Researcher: How does a nanobody cover a surface that mixes greasy and acidic side chains, when shedding water favors the first kind and penalizes the second? That is the problem posed by our target, a co-chaperone DjlA N-terminal domain-containing protein from Cytophagales.

The target sequence is MSQKEKSLAHFQNLYLLAMADDKLEIEEKIFLTEITRKLGLSLEDVSPVIDNYKNLDMVIPETNEQRLHQLKDLVRMMVIDAQIHDDEYTICLRFAEKYGFSQGTLEGLIDQVIKEEKMN

The starting nanobody is QVQLQESGGGLVQPGGSLRLSCAASGDVSSIIILGWYRQSPGKQRELVATIFSRGSKSHVYSVKGRFTISRENAKNAWYLQMNSLKPEDTGVYYCHARLRRFLRSWGQGTQVTVSS

The two are predicted to dock like this:
């Protein structure tokens, strides 16, 4: 996959998590905007995902390094509003399992992200 | 805050069975994931089984086929049924809850000893 395709796939996975209940909270919108900028994506690049997310599925990253990095970002978004919602946890667990990680790994990442947020 | 209390541990012969129970009190509506971890002597604490507080989805790790997790929401309790116990199952078993507000809650642990 090209670098742009990898970046769009990462955005797509985050967007699927954010839209789990077909609503985009303001904290999630801010996080997605910052991730879009970090990934070097334009609004034109992400518009197809935003417009068609109901017809899109998760994209599994090619390497374990990419999978862990992306799972950590998924966790960051899951906890963005200072609580964990049942449906977002379910989706994050599905991502972790599809990436080949255990639920124990997901729990450890949650702890890590929460600790990082408190230190900042 | 959520408080967890385990019961049902003890000494059992290889091939035997035990049922661990966990009772939750406090803000139990904040619990998302119910589970059991164990710590064998000289090893790190490891996840054994989880069950969502709602729905029927559960996971059992490394002991699949011998252990079953279940819950009774009316009693704010969940259980680990352990069958065909082996000496390597010896350890301290902790009930565990992942809470909506980021925290984990842990029981104090119950000793399970499997010896001939």
């Amino acid at each position: 996959m090209s670098q742009k395709e990898k970046s769009l796939a990462h955005f797509q996975n985050l967007y699927l998590l954010a839209m789990a209940d077909d609503k985009l909270e303001i904290e999630e919108k801010i996080f997605l905007t910052e991730i879009t900028r970090k990934l070097g994506l334009s609004l034109e690049d992400v518009s197809p995902v935003i417009d068609n997310y109901k017809n899109l599925d998760m994209v599994i990253p090619e390497t374990n390094e990419q999978r862990l990095h992306q799972l950590k970002d998924l966790v960051r978004m899951m906890v963005i509003d200072a609580q964990i919602h049942d449906d977002e946890y379910t989706i994050c667990l599905r991502f972790a399992e599809k990436y080949g990680f255990s639920q124990g790994t997901l729990e450890g990442l949650i702890d890590q992200v929460i600790k990082e947020e408190k230190m900042n | 805050q959520v408080q967890l209390q385990e019961s049902g541990g003890g000494l059992v012969q290889p091939g035997g069975s035990l049922r661990l129970s966990c009772a939750a009190s406090g803000d139990v509506s904040s619990i998302i994931i119910l589970g059991w971890y164990r710590q064998s002597p000289g090893k790190q604490r490891e996840l054994v089984a989880t069950i969502f507080s709602r729905g029927s989805k559960s996971h059992v790790y490394s002991v699949k086929g011998r252990f079953t997790i279940s819950r009774e929401n009316a009693k704010n309790a969940w259980y680990l049924q352990m069958n065909s116990l082996k000496p390597e199952d010896t350890g301290v078993y902790y009930c565990h809850a992942r809470l909506r507000r980021f925290l984990r809650s842990w029981g104090q642990g119950t000793q399970v000893t499997v010896s001939s």

Modeller: All structures and binding effects here are computed predictions, not laboratory measurements. Numbering is sequential along each chain, with no antibody scheme, and every edit is on the binder. The starting design has no reliably predicted placement on the target.

Researcher: What happens with S58->N in CDR2 and F102->L in CDR3?

Modeller: The predicted effect is negative. A hydroxyl becomes an amide and an aromatic ring becomes a branched chain, but neither design docks with confidence, so contacts cannot explain the result.

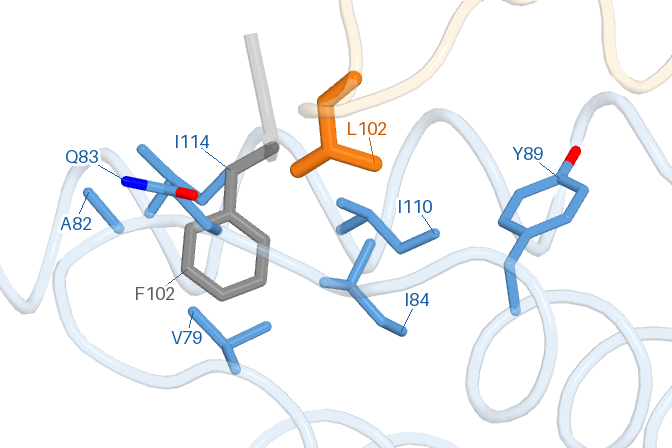
F102->L is shown with target V79, I84, Y89 and I114, with the old side chain gray, the new one orange and target residues blue. Only one of the repeated predictions is pictured each time, with dashes for its possible hydrogen bonds; the text counts only contacts that most of the models share.

Researcher: And F102->L paired with R54->G in CDR2?

Modeller: Predicted binding is weaker than for the start. Glycine removes a positive charge and frees the backbone, and the binder's position remains uncertain.

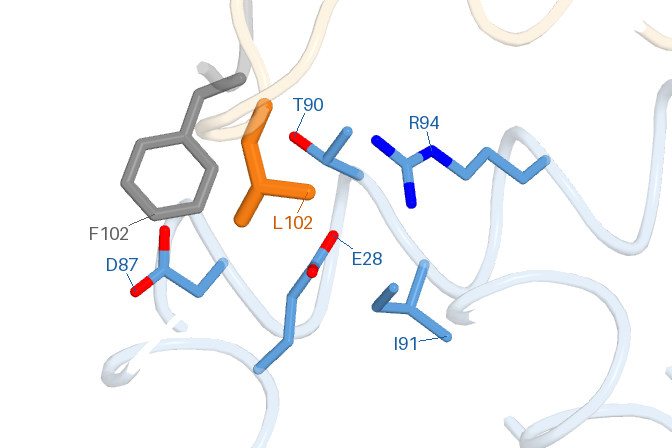
F102->L appears with target D87, T90, I91 and R94, the old binder laid onto the new pose.

Researcher: What about F102->L with I32->R in CDR1?

Modeller: That pair is predicted to diminish binding. It puts a charge where a hydrophobic side chain was, with no dependable interface to interpret.

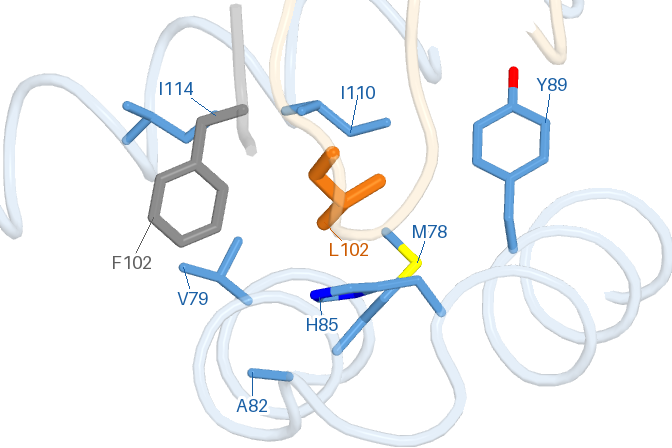
F102->L is drawn with target M78, V79, Y89 and I114.

Researcher: Suppose the candidate has I32->L and, in CDR2, F52->Y.

Modeller: It is predicted to be harmful. The edits only move a branch point and add a hydroxyl, and no trustworthy pose shows why that matters.

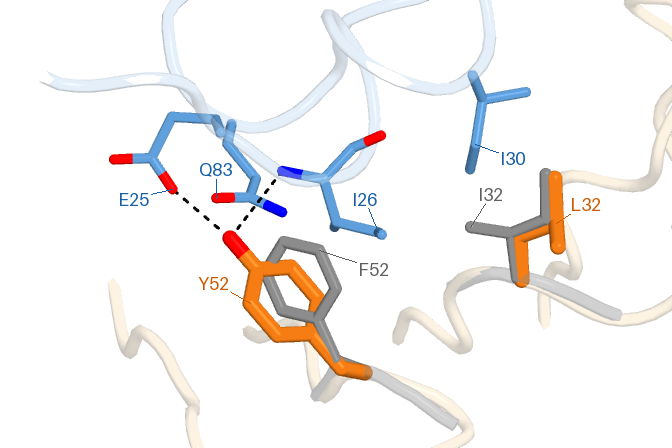
F52->Y and I32->L appear with target E25, I26, I30 and Q83, the old binder overlaid on the new pose.

Researcher: How does S30->N in CDR1 fare alongside T50->S and R54->G in CDR2?

Modeller: Predicted binding is weaker. CDR1 gains an amide while CDR2 loses a methyl group and a charge, and the docking stays unresolved.

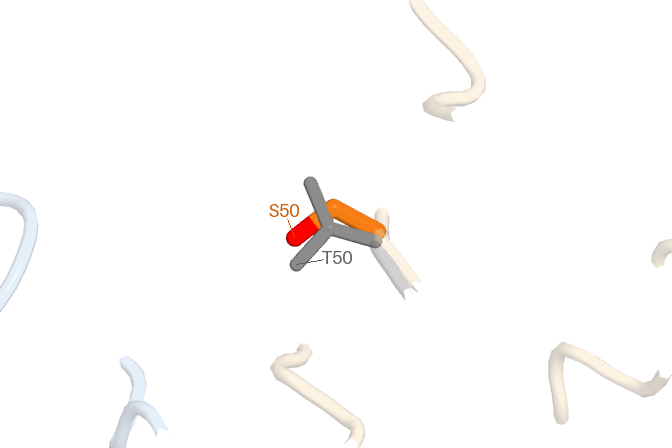
T50->S is shown with the old binder laid onto the new pose and no target residue near enough to draw.

Researcher: And T50->S, R54->G and F102->L together?

Modeller: Their predicted effect is negative. All three side chains shrink, without giving the binder a definite place on the target.

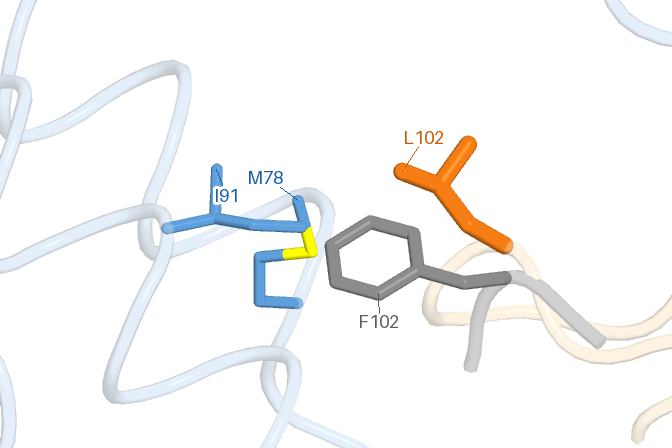
F102->L appears with target M78 and I91, the old binder superimposed on the new pose.

Researcher: What of F52->V with R100->S in CDR3?

Modeller: These edits are predicted to diminish binding. They remove an aromatic ring and a positive charge, though neither loss can be tied to a contact.

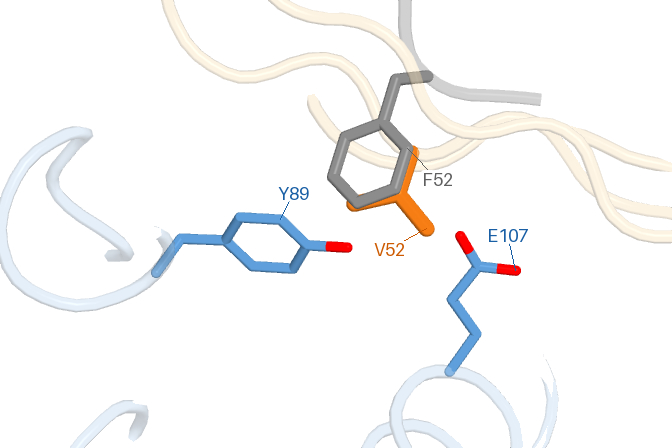
F52->V is drawn with target Y89 and E107, the old binder laid onto the new pose.

Researcher: Within CDR3, what do H96->K and R100->N do?

Modeller: They are predicted to be harmful. A positive charge effectively moves along the loop, and the complex is still too uncertain to read.

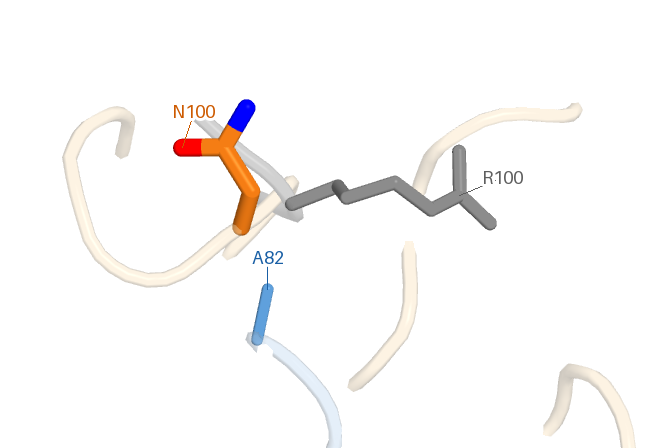
R100->N appears with target A82, the old binder overlaid on the new pose.

Researcher: How about I32->Y with F52->N?

Modeller: Predicted binding is weaker, so the start remains the best design so far. Adding a ring to CDR1 while taking one from CDR2 yields no credible placement.

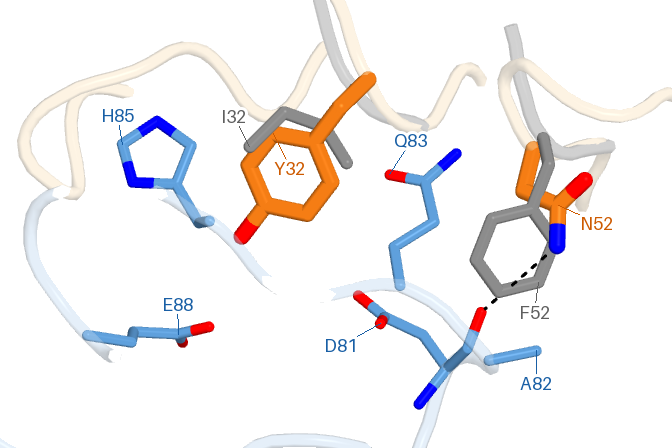
F52->N and I32->Y appear with target D81, Q83, H85 and E88, the old binder laid onto the new pose.

Researcher: What about I33->T in CDR1, with T50->S and F102->L?

Modeller: The modelled interface improves greatly, and all three edits carry forward into the best design so far. A confident pose emerges. Binder T33 rests against target Y89, binder S50 hydrogen-bonds to target Q103, and binder L102 nestles among target V79, A82, I84, I114 and M119. Leucine plausibly suits that nonpolar pocket by shielding it from water.

No single edit earns the credit. T50->S and F102->L also occur in the unfavorable candidate with R54->G, so their value seems to depend on having T33, keeping R54, or both.

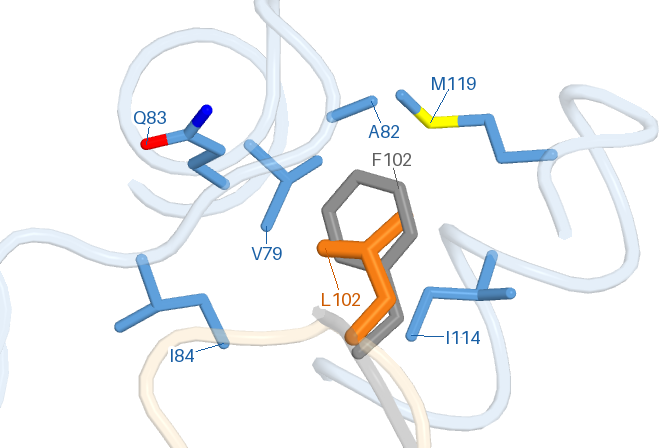
F102->L is shown with target V79, A82, Q83, I84, I114 and M119.

Researcher: From that design, what do L102->W and R104->E in CDR3 do?

Modeller: Predicted binding is far weaker, and the pose becomes unreliable. Before the edits, binder L102 occupies the pocket and binder R104 forms salt bridges with target E107 and D111. Tryptophan may be too bulky, and glutamate would face like charges. Either could account for the loss.

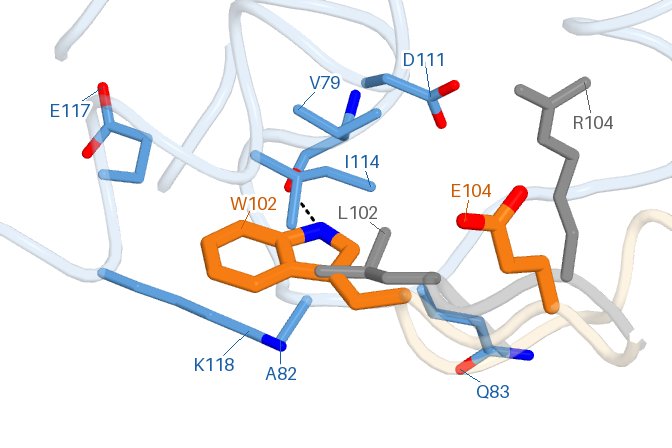
L102->W and R104->E are drawn with target V79, A82, D111 and I114.

Researcher: And H96->K with R104->P?

Modeller: This pair is predicted to boost binding, and both edits join the best design so far. Binder H96 has no consistent partner, whereas K96 forms salt bridges with target E107 and D111. Binder P104 gives up the arginine's bridges to those acids and only grazes D111. Meanwhile, binder R98 leaves target I84, packs against target E107 and gains a salt bridge to D111.

The acidic patch seems better served from binder positions 96 and 98, although the edits are not separated. H96->K is no guarantee, given its earlier result with R100->N in the starting design.

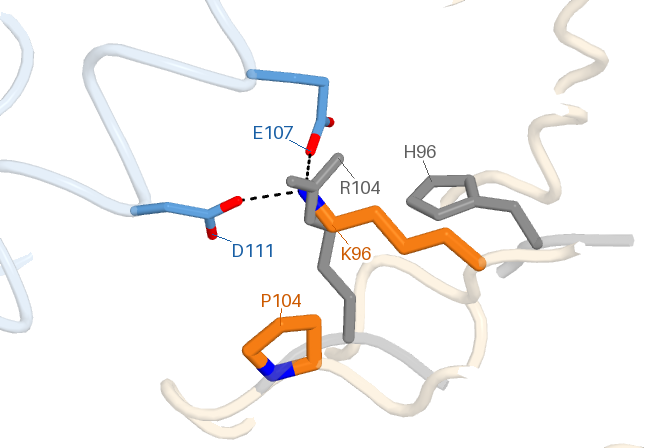
R104->P and H96->K are shown with target E107 and D111.

Researcher: What follows from T33->D, R100->H and P104->I?

Modeller: The modelled interface deteriorates sharply, leaving no dependable pose. In the best design so far, binder T33 lies against target Y89, while binder R100 makes a salt bridge with target D86 and a backbone-to-backbone hydrogen bond with target I84. Aspartate may be costly to bury beside a ring, and histidine is shorter than arginine and mostly neutral. Binder P104 has little contact to lose, but replacing it could reshape the loop.

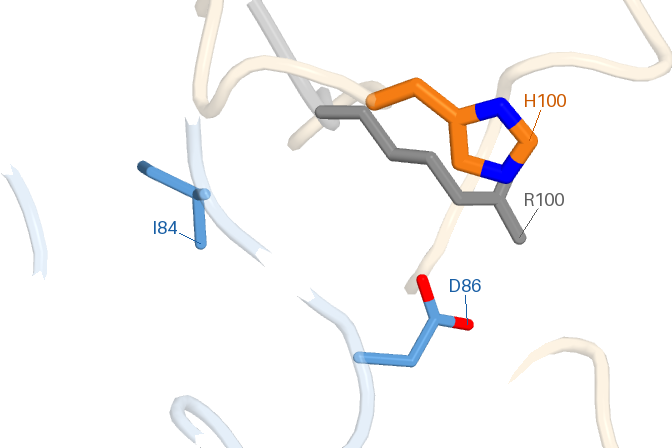
R100->H appears with target I84 and D86, the variant laid onto the earlier design's pose.

Researcher: How does a candidate with R54->K, K96->I and L102->Q compare?

Modeller: The predicted effect is strongly negative. Binder position 54 just brushes target D86 either way, but I96 loses the lysine's salt bridges, and polar Q102 trades the pocket for a glancing contact with target I114. Those losses are the likeliest causes.

The pose also shifts. Binder F52 leaves target L93, binder R98 leaves target Y89, and binder R100 loses its backbone bond. Binder H59 now meets target L93, and binder K57 meets target T90, close to the like charge of target R94.

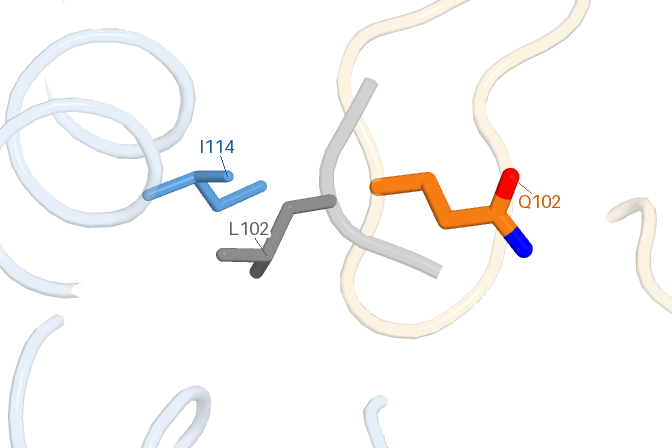
L102->Q is drawn with target I114, the old binder overlaid on the new pose.

Researcher: What about T33->V with R98->I and L103->K in CDR3?

Modeller: They are predicted to be very harmful, and the docking is no longer clear. Binder R98 otherwise lies along target Y89, E107 and I110 while pairing with the charges of E107 and D111. Isoleucine cannot supply that pairing, which may be the main cost. However, valine also removes the hydroxyl of binder T33, and lysine adds charge where binder L103 skims target I114.

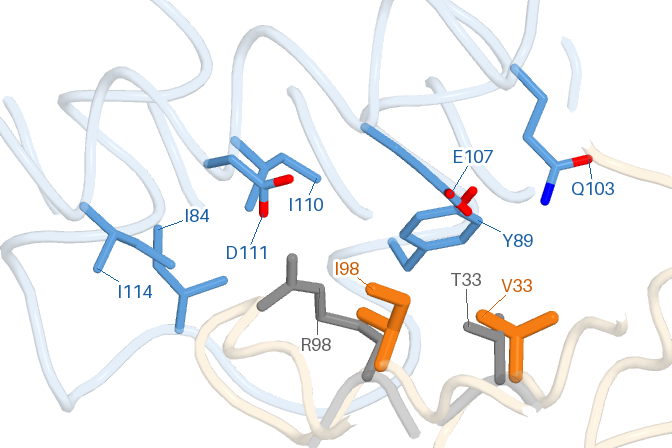
R98->I and T33->V are shown with target Y89, E107, I110 and D111.

Researcher: And I32->K, R100->G and L102->F?

Modeller: Predicted binding is much weaker, with no convincing placement. Binder I32 had covered target I84, D86 and Y89, and lysine may reproduce that packing poorly. Glycine cannot bridge to target D86, and phenylalanine changes the shape offered to the pocket. Their shares of the loss are unknown.

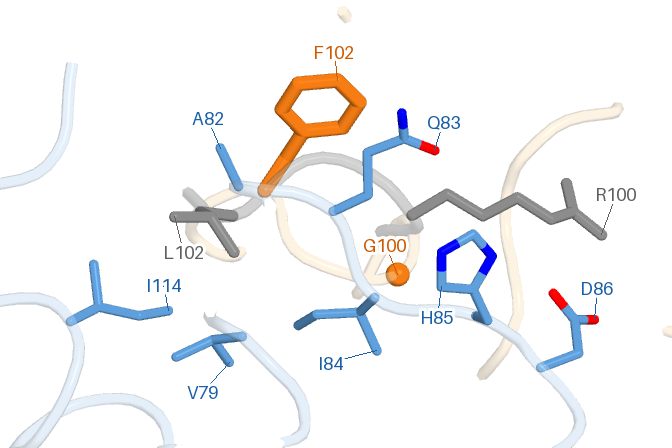
L102->F and R100->G appear with target V79, I84, D86 and I114, the variant laid onto the earlier design's pose.

Researcher: What if S50->T and L102->F restore those two starting residues?

Modeller: The modelled interface deteriorates greatly. Binder T50 keeps the hydrogen bond to target Q103 and adds packing there, but binder F102 makes no lasting contact where leucine filled the pocket. That points to position 102, without isolating it. Both leucine and phenylalanine are hydrophobic, so size and shape probably matter.

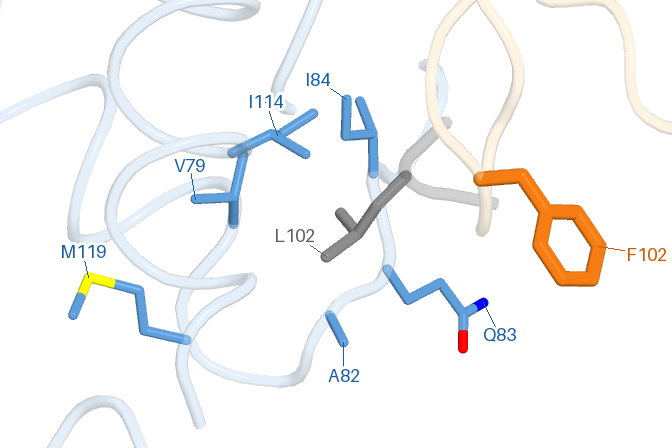
L102->F is drawn with target V79, A82, Q83, I84, I114 and M119.

Researcher: How do I32->F and F52->L fare?

Modeller: They are predicted to diminish binding. Binder F32 touches target I84, D86 and Y89, as isoleucine does, and binder R98 gains contact with I84. Binder L52 still meets target Y89 but loses target L93, suggesting that the phenylalanine ring spans this helix better. A cost from the larger residue at position 32 remains possible.

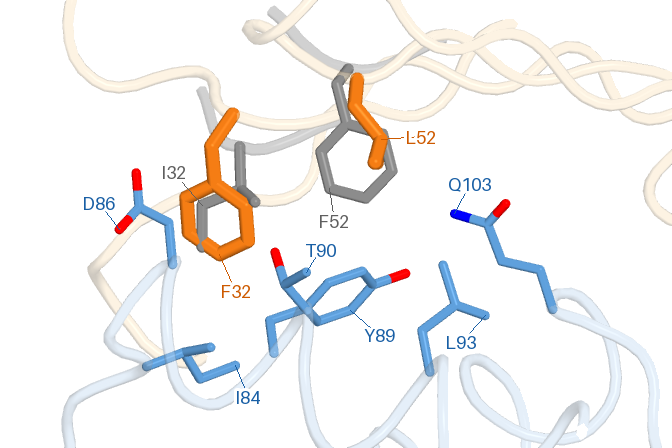
I32->F and F52->L are shown with target I84, D86, Y89 and L93.

Researcher: And I32->R with R100->K?

Modeller: The predicted effect is strongly negative, and confidence in the pose disappears. Arginine puts a charge where binder I32 covers partly nonpolar surface. Lysine keeps the charge of binder R100 but may lack the reach or geometry to pair with target D86. Either edit could be responsible.

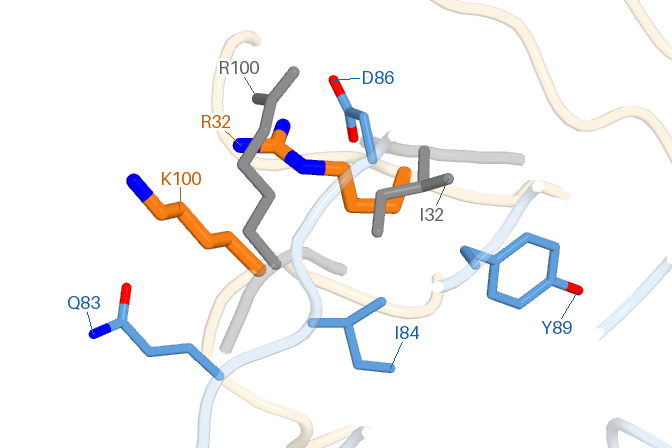
R100->K and I32->R appear with target Q83, I84, D86 and Y89.

Researcher: Which design is best overall?

Modeller: The one carrying I33->T, T50->S, H96->K, F102->L and R104->P. Its predicted binding is far stronger than the start's, and its interface is modelled with confidence.

Its sequence is QVQLQESGGGLVQPGGSLRLSCAASGDVSSIITLGWYRQSPGKQRELVASIFSRGSKSHVYSVKGRFTISRENAKNAWYLQMNSLKPEDTGVYYCKARLRRLLPSWGQGTQVTVSS

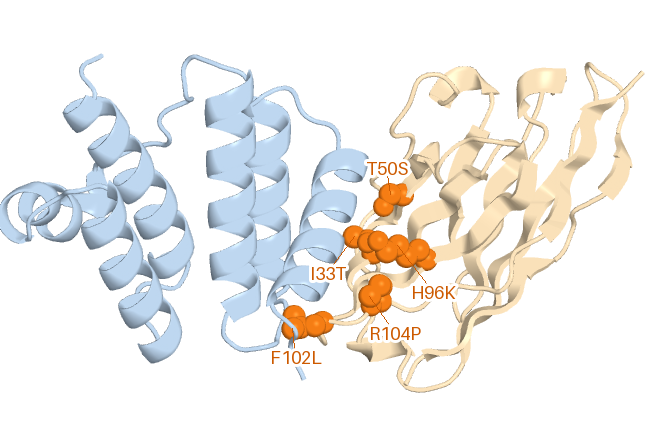
The whole final complex is shown with the target pale blue, the binder pale orange and side chains that differ from the start as orange spheres.

Researcher: So what does this target want from a binder?

Modeller: The predictions favor a compact hydrophobic anchor with positive charges nearby, though every preference is inferred from combined edits. Leucine at binder position 102 fits the pocket lined by target V79, A82, I84, I114 and M119. Binder K96 and R98 supply long, positive side chains for target E107 and D111. Binder R100 pairs with target D86 while its backbone bonds to target I84.

Around target Y89, the favored binder residues are aliphatic I32, small polar T33 and aromatic F52, which also reaches target L93. Binder S50 offers target Q103 a hydrogen bond, and binder framework residue L47 rests on target Q103 and G104.

The predictions argue against aromatic or polar replacements at binder position 102, charges at 32 or 33, and an acid facing the target's acidic patch. They also disfavor stripping the charge from 96 or 98, or replacing R100, where even lysine cannot be assumed to serve.